Changing a minibinder against a bacterial 8-oxoguanine triphosphatase, round by round

The target was 7,8-dihydro-8-oxoguanine triphosphatase from Bacillales, an enzyme of a family that clears oxidized guanine nucleotides before they can be built into DNA. The sequence used may be one domain of it.

Target sequence: MSKVTLTNMCMIYDKEANKVLVQERVKSWKGISFPGGHVEDGESLIDSAIREVREETGLTISSLESCGIIYWYNDETGEKFFVFNYRTDIFSGELLDKTEEGRVFWIDKDDLKKLPLSEGMRERLPMFFEKAYSEGFGIWNKDNVGQLIWL

The binder was a minibinder of 63 residues, built mainly from three helices.

Starting design: MATEDEEYEHFDAFLEYAEENYKGSDEDEVKEAFYEYLEENGIDVNLFDAAMFLKQLAKELKQ

Computed backbone of the complex, before any changes:
Amino acid sequence: MSKVTLTNMCMIYDKEANKVLVQERVKSWKGISFPGGHVEDGESLIDSAIREVREETGLTISSLESCGIIYWYNDETGEKFFVFNYRTDIFSGELLDKTEEGRVFWIDKDDLKKLPLSEGMRERLPMFFEKAYSEGFGIWNKDNVGQLIWL
Amino acid sequence: MATEDEEYEHFDAFLEYAEENYKGSDEDEVKEAFYEYLEENGIDVNLFDAAMFLKQLAKELKQ
């Protein structure tokens, strides 16, 4: 059986301040993105996103709303890689000062597009802001990462 | 399989090595070096994460 990898990404939105929570990485995966990570065995998709946000930011979130998925297919191995996208404006707790992976901070939602976003992040923003697509589908292999087809 | 944190550590280690030894190198040469690094050290990482890491690394090594 070909491997299946499940991951998540969650936009946390402070609607009173019109700000979103971002993570900036400075080594591998350099750039600005939303918190997220890999789903662990035995976890629900929602529980995984909540755990990742807690671990990376210190915040506790709930009432996650689906923002569609990204599905990457390897046409050499048959491996499948999924990103489950969520958003929420229900959060509590205190941000971590910093992490080894990088800092987390609030940014004005309208300024986000001006930042040095991580690879592929800019194209994904309409999923989170507008729920513009149900799926982004792409093909990759060891030689190439293709472009997403928005569906 | 490496945990997500272990995977990042391996990527960070190779990034530092590549910036010292592969600046300006051909993209295929860097990819081969990375997969050889994983194999020689018995490191098992997610293949999609590896592909995306290499895409970003190639851009950074070109400046």
């Amino acid at each position: 059986m070909s491997k299946v990898t499940l991951t998540n990404m969650c936009m946390i939105y402070d609607k009173e301040a019109n700000k979103v929570l971002v993570q900036e990485r400075v080594k591998s995966w350099k750039g600005i993105s939303f918190p997220g990570g890999h789903v662990e065995d035995g976890e629900s998709l929602i529980d995984s996103a909540i755990r990742e946000v807690r671990e990376e930011t210190g915040l506790t979130i709930s009432s996650l709303e689906s923002c569609g998925i990204i599905y990457w297919y390897n046409d050499e191995t048959g491996e499948k890689f999924f990103v489950f996208n969520y958003r929420t404006d229900i959060f509590s707790g205190e941000l971590l000062d910093k992490t080894e992976e990088g800092r987390v901070f609030w940014i004005d939602k309208d300024d986000l597009k001006k930042l040095p976003l991580s690879e592929g992040m800019r194209e994904r923003l309409p999923m989170f802001f507008e729920k513009a697509y149900s799926e982004g589908f792409g093909i990759w292999n060891k030689d190439n990462v293709g472009q997403l087809i928005w569906l | 399989m490496a945990t997500e944190d272990e995977e990042y550590e391996h990527f960070d280690a190779f990034l530092e090595y590549a910036e010292e030894n592969y600046k300006g190198s051909d993209e295929d040469e860097v990819k081969e070096a990375f997969y050889e690094y994983l194999e020689e050290n018995g490191i098992d990482v997610n293949l999609f994460d590896a592909a995306m890491f290499l895409k970003q690394l190639a851009k950074e090594l070109k400046q």

Structures and outcomes alike were computed, not measured: the effect of each mutation was inferred from how a structure prediction model scored the interface. Whether any of these designs binds in reality is unknown.

The site on the target mixed aromatic surface with charge. Trp29, Trp72, Phe81 and Trp140 offered broad nonpolar faces, His38 and Ser28 offered polar groups, and Lys27, Glu119 and Asp143 brought charge. The starting binder met this surface mostly with helices 1 and 3. On helix 3, Phe48 lay against the target's Trp72, Phe81 and Trp140, while Lys55 and Lys59 formed salt bridges with the target's Glu119. On helix 1, Asp12 hydrogen-bonded to the target's Ser28. Each round below changed one or two residues of the working design, which was replaced only when a variant scored above it.

Round 1 combined Asp5Asn + Phe48Ile. The pair scored far below the working design, which stayed as it was. Asp5, on helix 1, had sat near the target's Glu101, a like charge, and asparagine removed that charge. Phe48, on helix 3, had touched Trp72, Phe81 and Trp140 of the target. With both mutations the model no longer placed the binder with confidence, so no new contacts can be read. The loss of an aromatic ring among three aromatic residues is the likelier cause, but the pair was not separated.

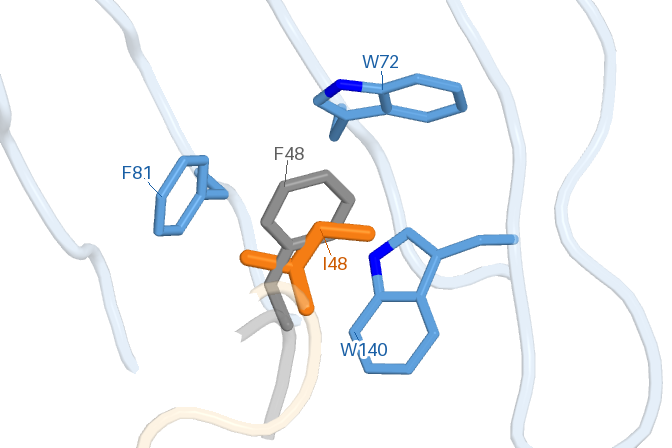
Phe48Ile, with the old side chain in gray, the new one in orange and the target's Trp72, Phe81 and Trp140 in blue. Each close-up shows one of several predicted models, with close polar atoms joined by dashes; the description keeps to bonds found in a majority of the models.

Round 2 combined Met52Phe + Phe53Arg. This was predicted to be very harmful, and the working design was kept. Both residues sit on helix 3. Met52 had touched the target's Trp29, Glu119 and Val145, and Phe53 had rested against its Ser28. The predicted placement became unreliable. Putting a charged arginine where a nonpolar ring had been may have been costly, though the larger side chain at 52 could also have contributed.

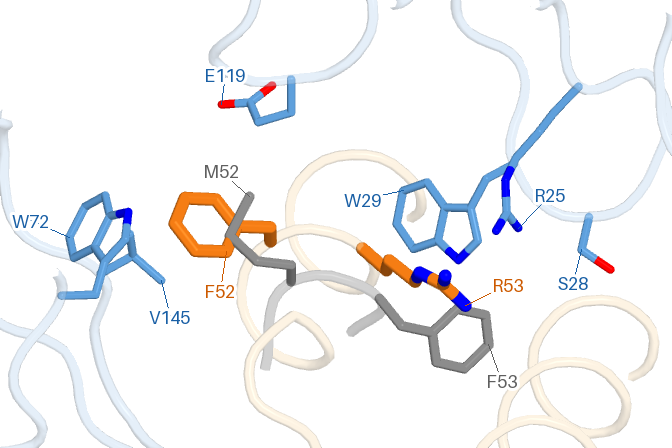
Met52Phe and Phe53Arg, shown with the target's Arg25, Ser28, Trp29, Trp72, Glu119 and Val145.

Round 3 combined Leu15Ile + Met52Thr. The result was level with the working design, so nothing was carried forward. On helix 1, Ile15 kept the contact with the target's Lys27 and added one with Ser28. On helix 3, Thr52 gave up the contacts of Met52 with Trp29, Glu119 and Val145 for a hydrogen bond to Trp29. Two of the hydrogen bonds between Asp12 and the target's Ser28 also disappeared. Gains and losses may have offset each other, and the pair does not show what either mutation did alone.

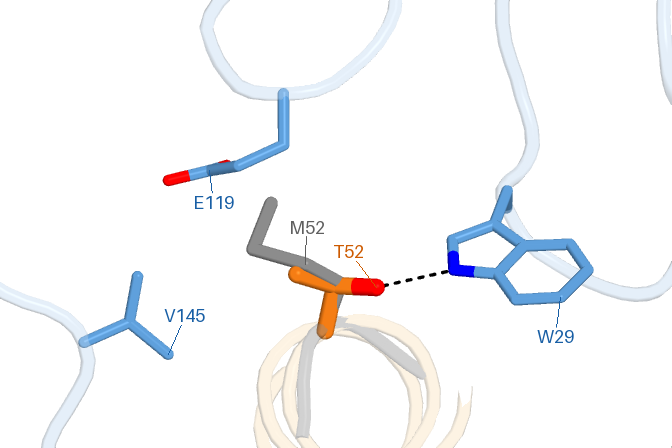
Met52Thr, shown with the target's Trp29, Glu119 and Val145.

Round 4 tried Gln56Ile. The variant scored above the working design and replaced it. Gln56, on helix 3, had used its side chain to hydrogen-bond to the backbone of the target's Trp29 and Lys30, and had touched both residues. Ile56 lost those hydrogen bonds but lay against Trp29 and Glu119. A plausible reason is that a nonpolar side chain suits the face of a tryptophan better than a polar amide does.

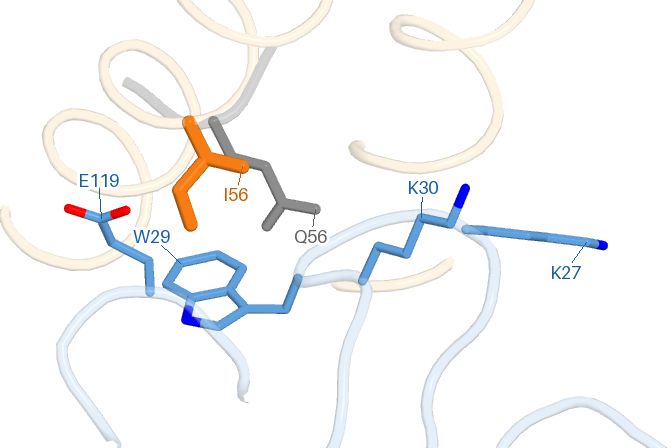
Gln56Ile, shown with the target's Lys27, Trp29, Lys30 and Glu119.

Round 5 tried Asp49Glu. It was predicted to be harmless, scoring about the same, and the working design kept Asp49. This helix 3 residue had hydrogen-bonded to the target's His38. Glu49 kept that bond and also touched Trp29 and Phe81, while the neighboring Asn46 lost its contact with His38. The mutation preserved the acid and lengthened the side chain, which may be why so little changed.

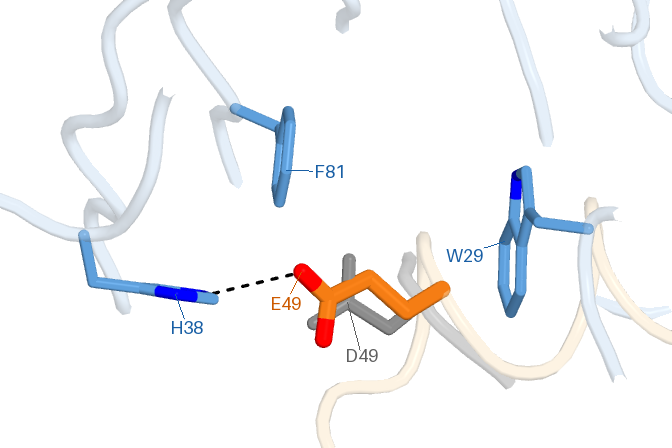
Asp49Glu, shown with the target's Trp29, His38 and Phe81.

Round 6 combined Phe48Val + Glu60Asp. The score fell far below that of the working design, which was retained. Phe48 had again been in contact with the target's Trp72, Phe81 and Trp140, whereas Glu60, further along helix 3, had only a marginal contact with Lys30. The model lost its confident placement. Valine is smaller than phenylalanine and has no ring, so the change at 48 is the likelier source of harm, but the two mutations were made together.

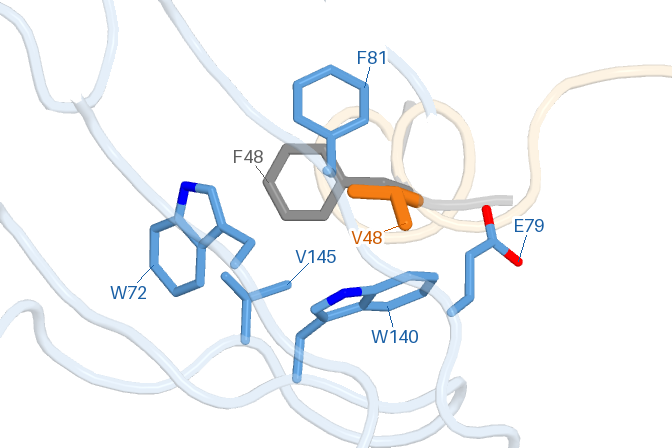
Phe48Val, laid onto the earlier design's pose, with the target's Trp72, Glu79, Phe81, Trp140 and Val145.

Round 7 tried Ala51Gln. This single mutation scored far below the working design and was not kept. Ala51, on helix 3, had touched the target's Trp140. With glutamine there, the binder was no longer placed reliably. Glutamine is both larger and more polar than alanine, and either property could be at odds with a close contact on tryptophan.

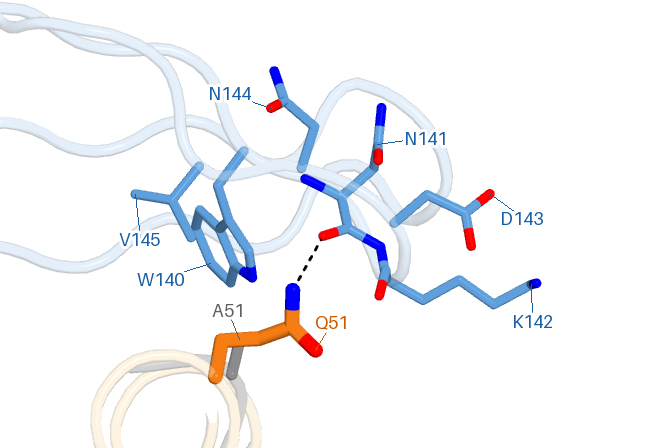
Ala51Gln, shown with the target's Trp140, Asn141, Lys142, Asp143, Asn144 and Val145.

Round 8 tried Leu47Ala. The variant scored above the working design and took its place. Leu47, at the start of helix 3, had touched the target's Trp140, and Ala47 touched it too. The list of contacts therefore does not explain the gain. The smaller side chain may simply fit better beside the tryptophan.

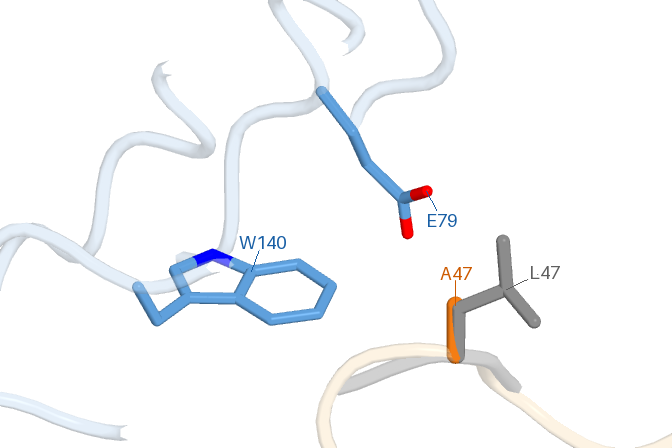
Leu47Ala, shown with the target's Glu79 and Trp140.

Round 9 combined Asn46Trp + Phe53Gln. Together they were predicted to be very harmful, and the working design stood. Asn46, in the loop before helix 3, had hydrogen-bonded to the target's Thr5 and touched His38 and Phe81. Phe53 had touched Ser28 and Trp29. The predicted placement was lost. One mutation put a bulky ring in place of a small polar residue and the other put a polar group in place of a ring; either could be responsible.

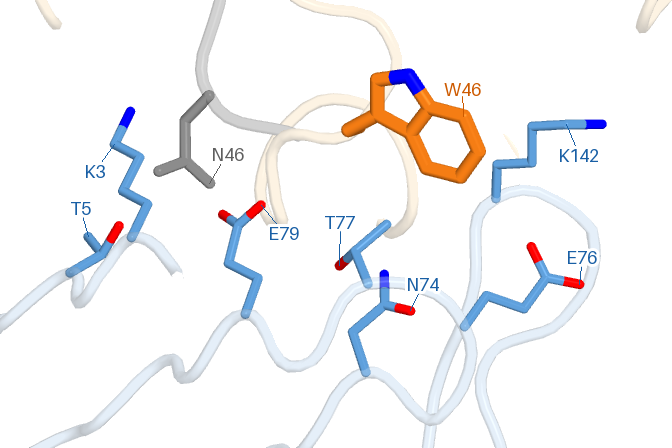
Asn46Trp, laid onto the earlier design's pose, with the target's Lys3, Thr5, Asn74, Glu76, Thr77, Glu79 and Lys142.

Round 10 tried Asn46Leu. It scored below the working design, which kept Asn46. Leu46 touched the target's Lys3 and His38, but the hydrogen bond to Thr5 and the contact with Phe81 were gone. Elsewhere, Glu4 lost its hydrogen bond to the backbone of His38. Leucine cannot replace the polar interaction that asparagine made with Thr5, which probably accounts for some of the drop.

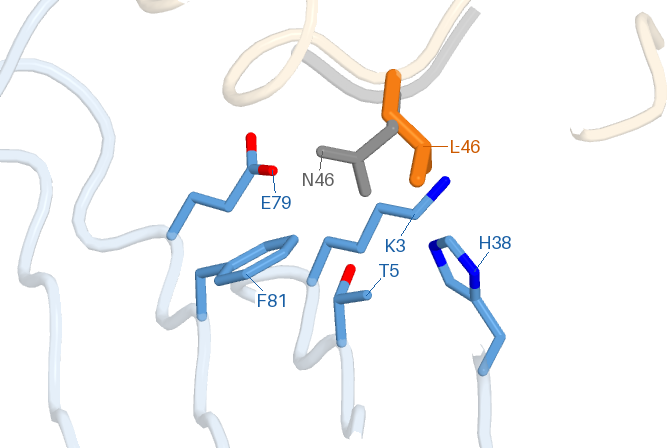
Asn46Leu, shown with the target's Lys3, Thr5, His38, Glu79 and Phe81.

Round 11 combined Tyr8Asn + Lys31Arg. The pair scored above the working design, and both mutations were carried forward. On helix 1, Tyr8 had touched the target's Arg25 and Trp29; Asn8 instead hydrogen-bonded to Trp29. On helix 2, Lys31 had hydrogen-bonded to the backbone of Asp143. Arg31 kept that bond and added a salt bridge with the same residue. The new pairing of opposite charges is a reasonable explanation, but the credit cannot be divided between the two mutations.

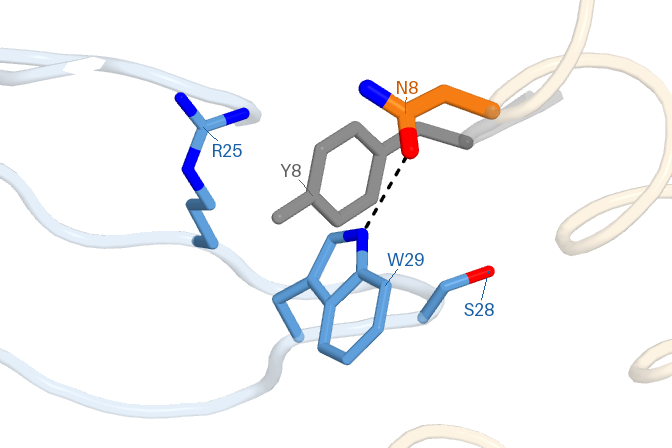
Tyr8Asn, shown with the target's Arg25, Ser28 and Trp29.

Round 12 tried Ile56Leu. The variant scored below the working design, so Ile56 remained. Leu56 touched the same target residues as before, Trp29 and Glu119. Lys55 next to it lost a hydrogen bond to the backbone of Val145. Isoleucine and leucine are equal in size and similar in polarity, so the difference may lie in shape, but the contacts do not settle it.

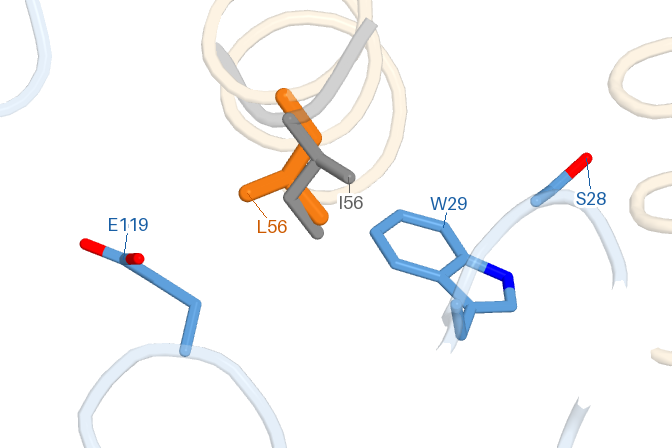
Ile56Leu, shown with the target's Ser28, Trp29 and Glu119.

Round 13 combined Ala13Ile + Glu19Lys. The outcome was about the same, and the working design was left unchanged. Both residues are on helix 1, and neither had a steady contact with the target before or after. Elsewhere, Glu60 gained a salt bridge with the target's Lys30, while Lys55 lost its hydrogen bond to the backbone of Val145. Distance from the target probably explains the small effect.

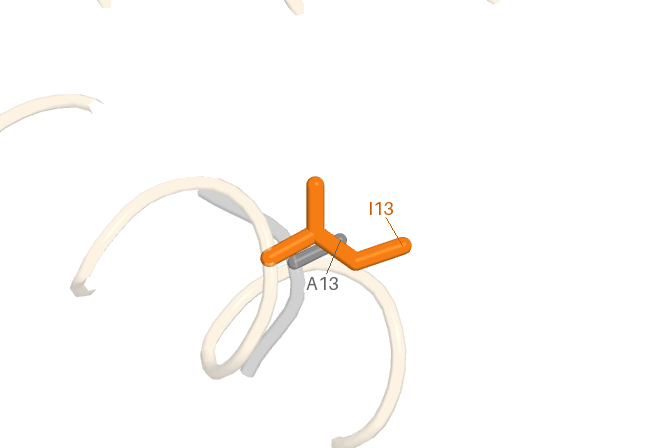
Ala13Ile, at a position with no target residue close enough to be drawn.

Round 14 combined Glu27Ala + Asp49Glu. The pair was predicted to be harmless, with a score level with that of the working design, and it was not adopted. Glu27, on helix 2, had no steady contact with the target, and neither did Ala27. Glu49 kept the hydrogen bond to His38 and the contact with Trp29, and added one with Phe81. Hydrogen bonds from Glu4 to the backbone of His38 and from Lys55 to the backbone of Val145 were lost. The retained acid at 49 again fits a small effect.

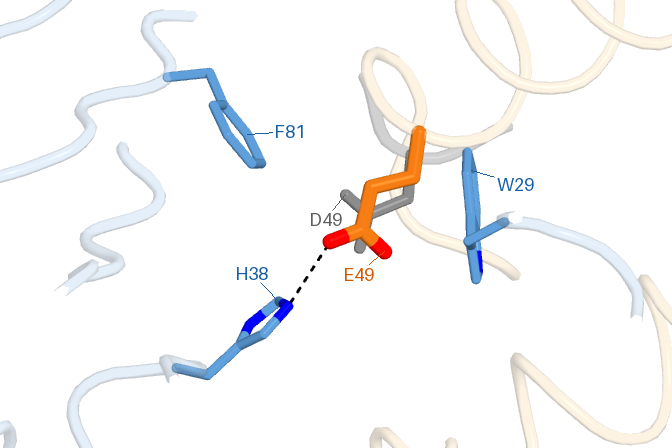
Asp49Glu, made alongside Glu27Ala, with the target's Trp29, His38 and Phe81.

Round 15 tried Asp49Glu by itself. It, too, scored about the same, and Asp49 stayed. The contacts changed just as in the previous round: Phe81 was added, His38 and Trp29 were kept, and the same two hydrogen bonds from Glu4 and Lys55 were lost. Aspartate and glutamate seem interchangeable here, presumably because both carry the acid that reaches His38.

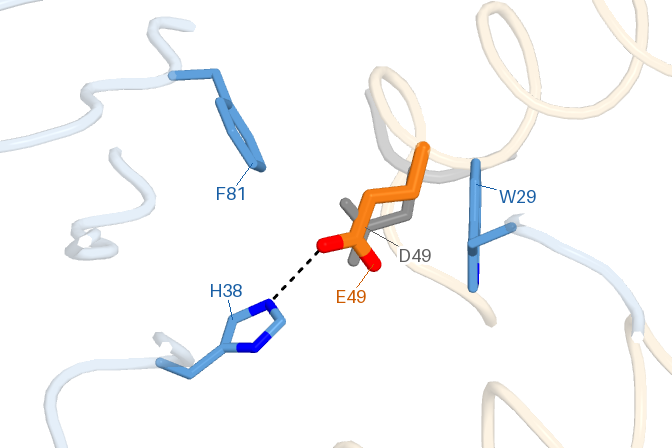
Asp49Glu as a single mutation, with the target's Trp29, His38 and Phe81.

Round 16 tried Glu40Asp. The score was essentially unchanged, and the working design stayed as it was. Residue 40, on helix 2, had no steady contact with the target in either form. The mutation also kept the charge, so a small effect is unsurprising.

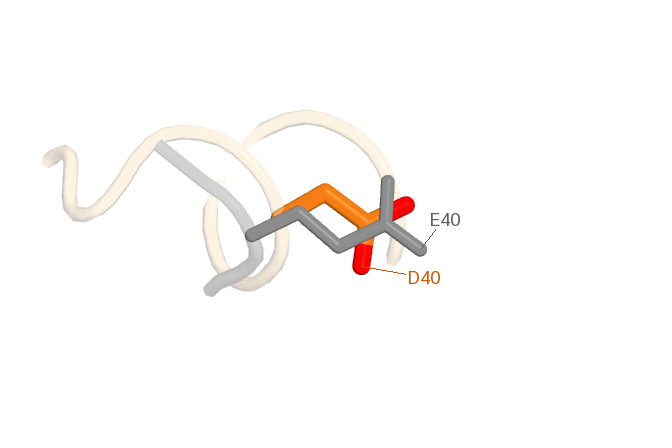
Glu40Asp, at a position with no target residue close enough to be drawn.

Round 17 combined Glu7Ile + Glu36Lys. The pair scored below the working design, which was kept. Glu7, on helix 1, had only a slight contact with the target's His38, and Ile7 had none. Residue 36, on helix 2, had no steady contact either way. The visible losses were around His38: Glu4 no longer touched it or bonded to its backbone, and Asp49 lost its hydrogen bond to it. Removing a negative charge near His38 may have weakened that corner, though the contribution of Glu36Lys is unknown.

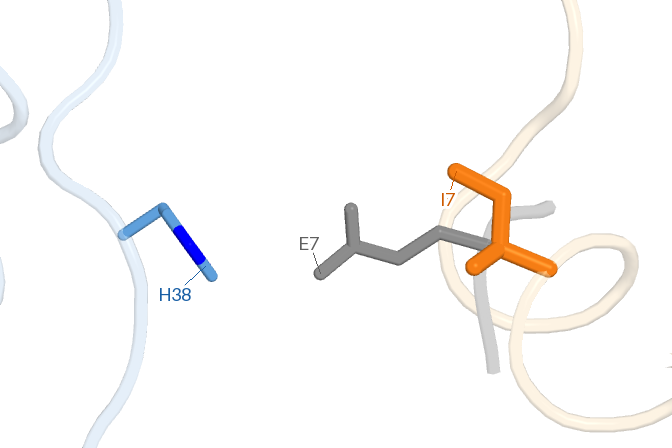
Glu7Ile, shown with the target's His38.

The best design overall was therefore the one set in round 11, carrying Tyr8Asn, Lys31Arg, Leu47Ala and Gln56Ile. It scored far above the starting design, and its interface was predicted with confidence.

Final design: MATEDEENEHFDAFLEYAEENYKGSDEDEVREAFYEYLEENGIDVNAFDAAMFLKILAKELKQ

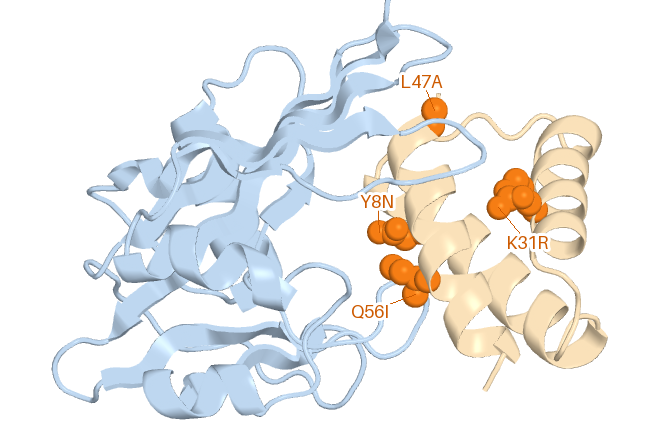
The whole final complex, with the target in pale blue, the binder in pale orange and the side chains that differ from the start as orange spheres.

What this target wants from a binder, as far as the predictions go, is a nonpolar helix 3 bordered by well-placed polar and charged groups. They favor phenylalanine at 48, against the target's Trp72, Phe81 and Trp140; both smaller replacements fell far short, though each came with a second mutation. They also favor phenylalanine at 53, where arginine and glutamine fared badly, again only in pairs. Beside Trp140, small residues are favored: alanine scored better than leucine at 47, and glutamine at 51 was very harmful. At 56, against Trp29, isoleucine was preferred to both glutamine and leucine. Position 52 is less clear, since threonine was tolerated alongside Leu15Ile while phenylalanine failed alongside Phe53Arg.

Around that core, the predictions favor asparagine at 46, which bonds to Thr5, and an acid of either length at 49, which bonds to His38. Arginine at 31, facing Asp143, and asparagine at 8, bonding to Trp29, came as a helpful pair whose shares are unknown. Asp12 near Ser28, and Lys55 and Lys59 near Glu119, also appear in the final interface, but they were never mutated, so their importance is untested.

The things to avoid are trimming the ring at 48, placing polar or bulky side chains in the small space at 51, and replacing Asn46 with a large nonpolar residue. Changes at positions without steady target contact, such as 13, 19, 27 and 40, did little, so the predictions favor spending effort on the residues that face the target.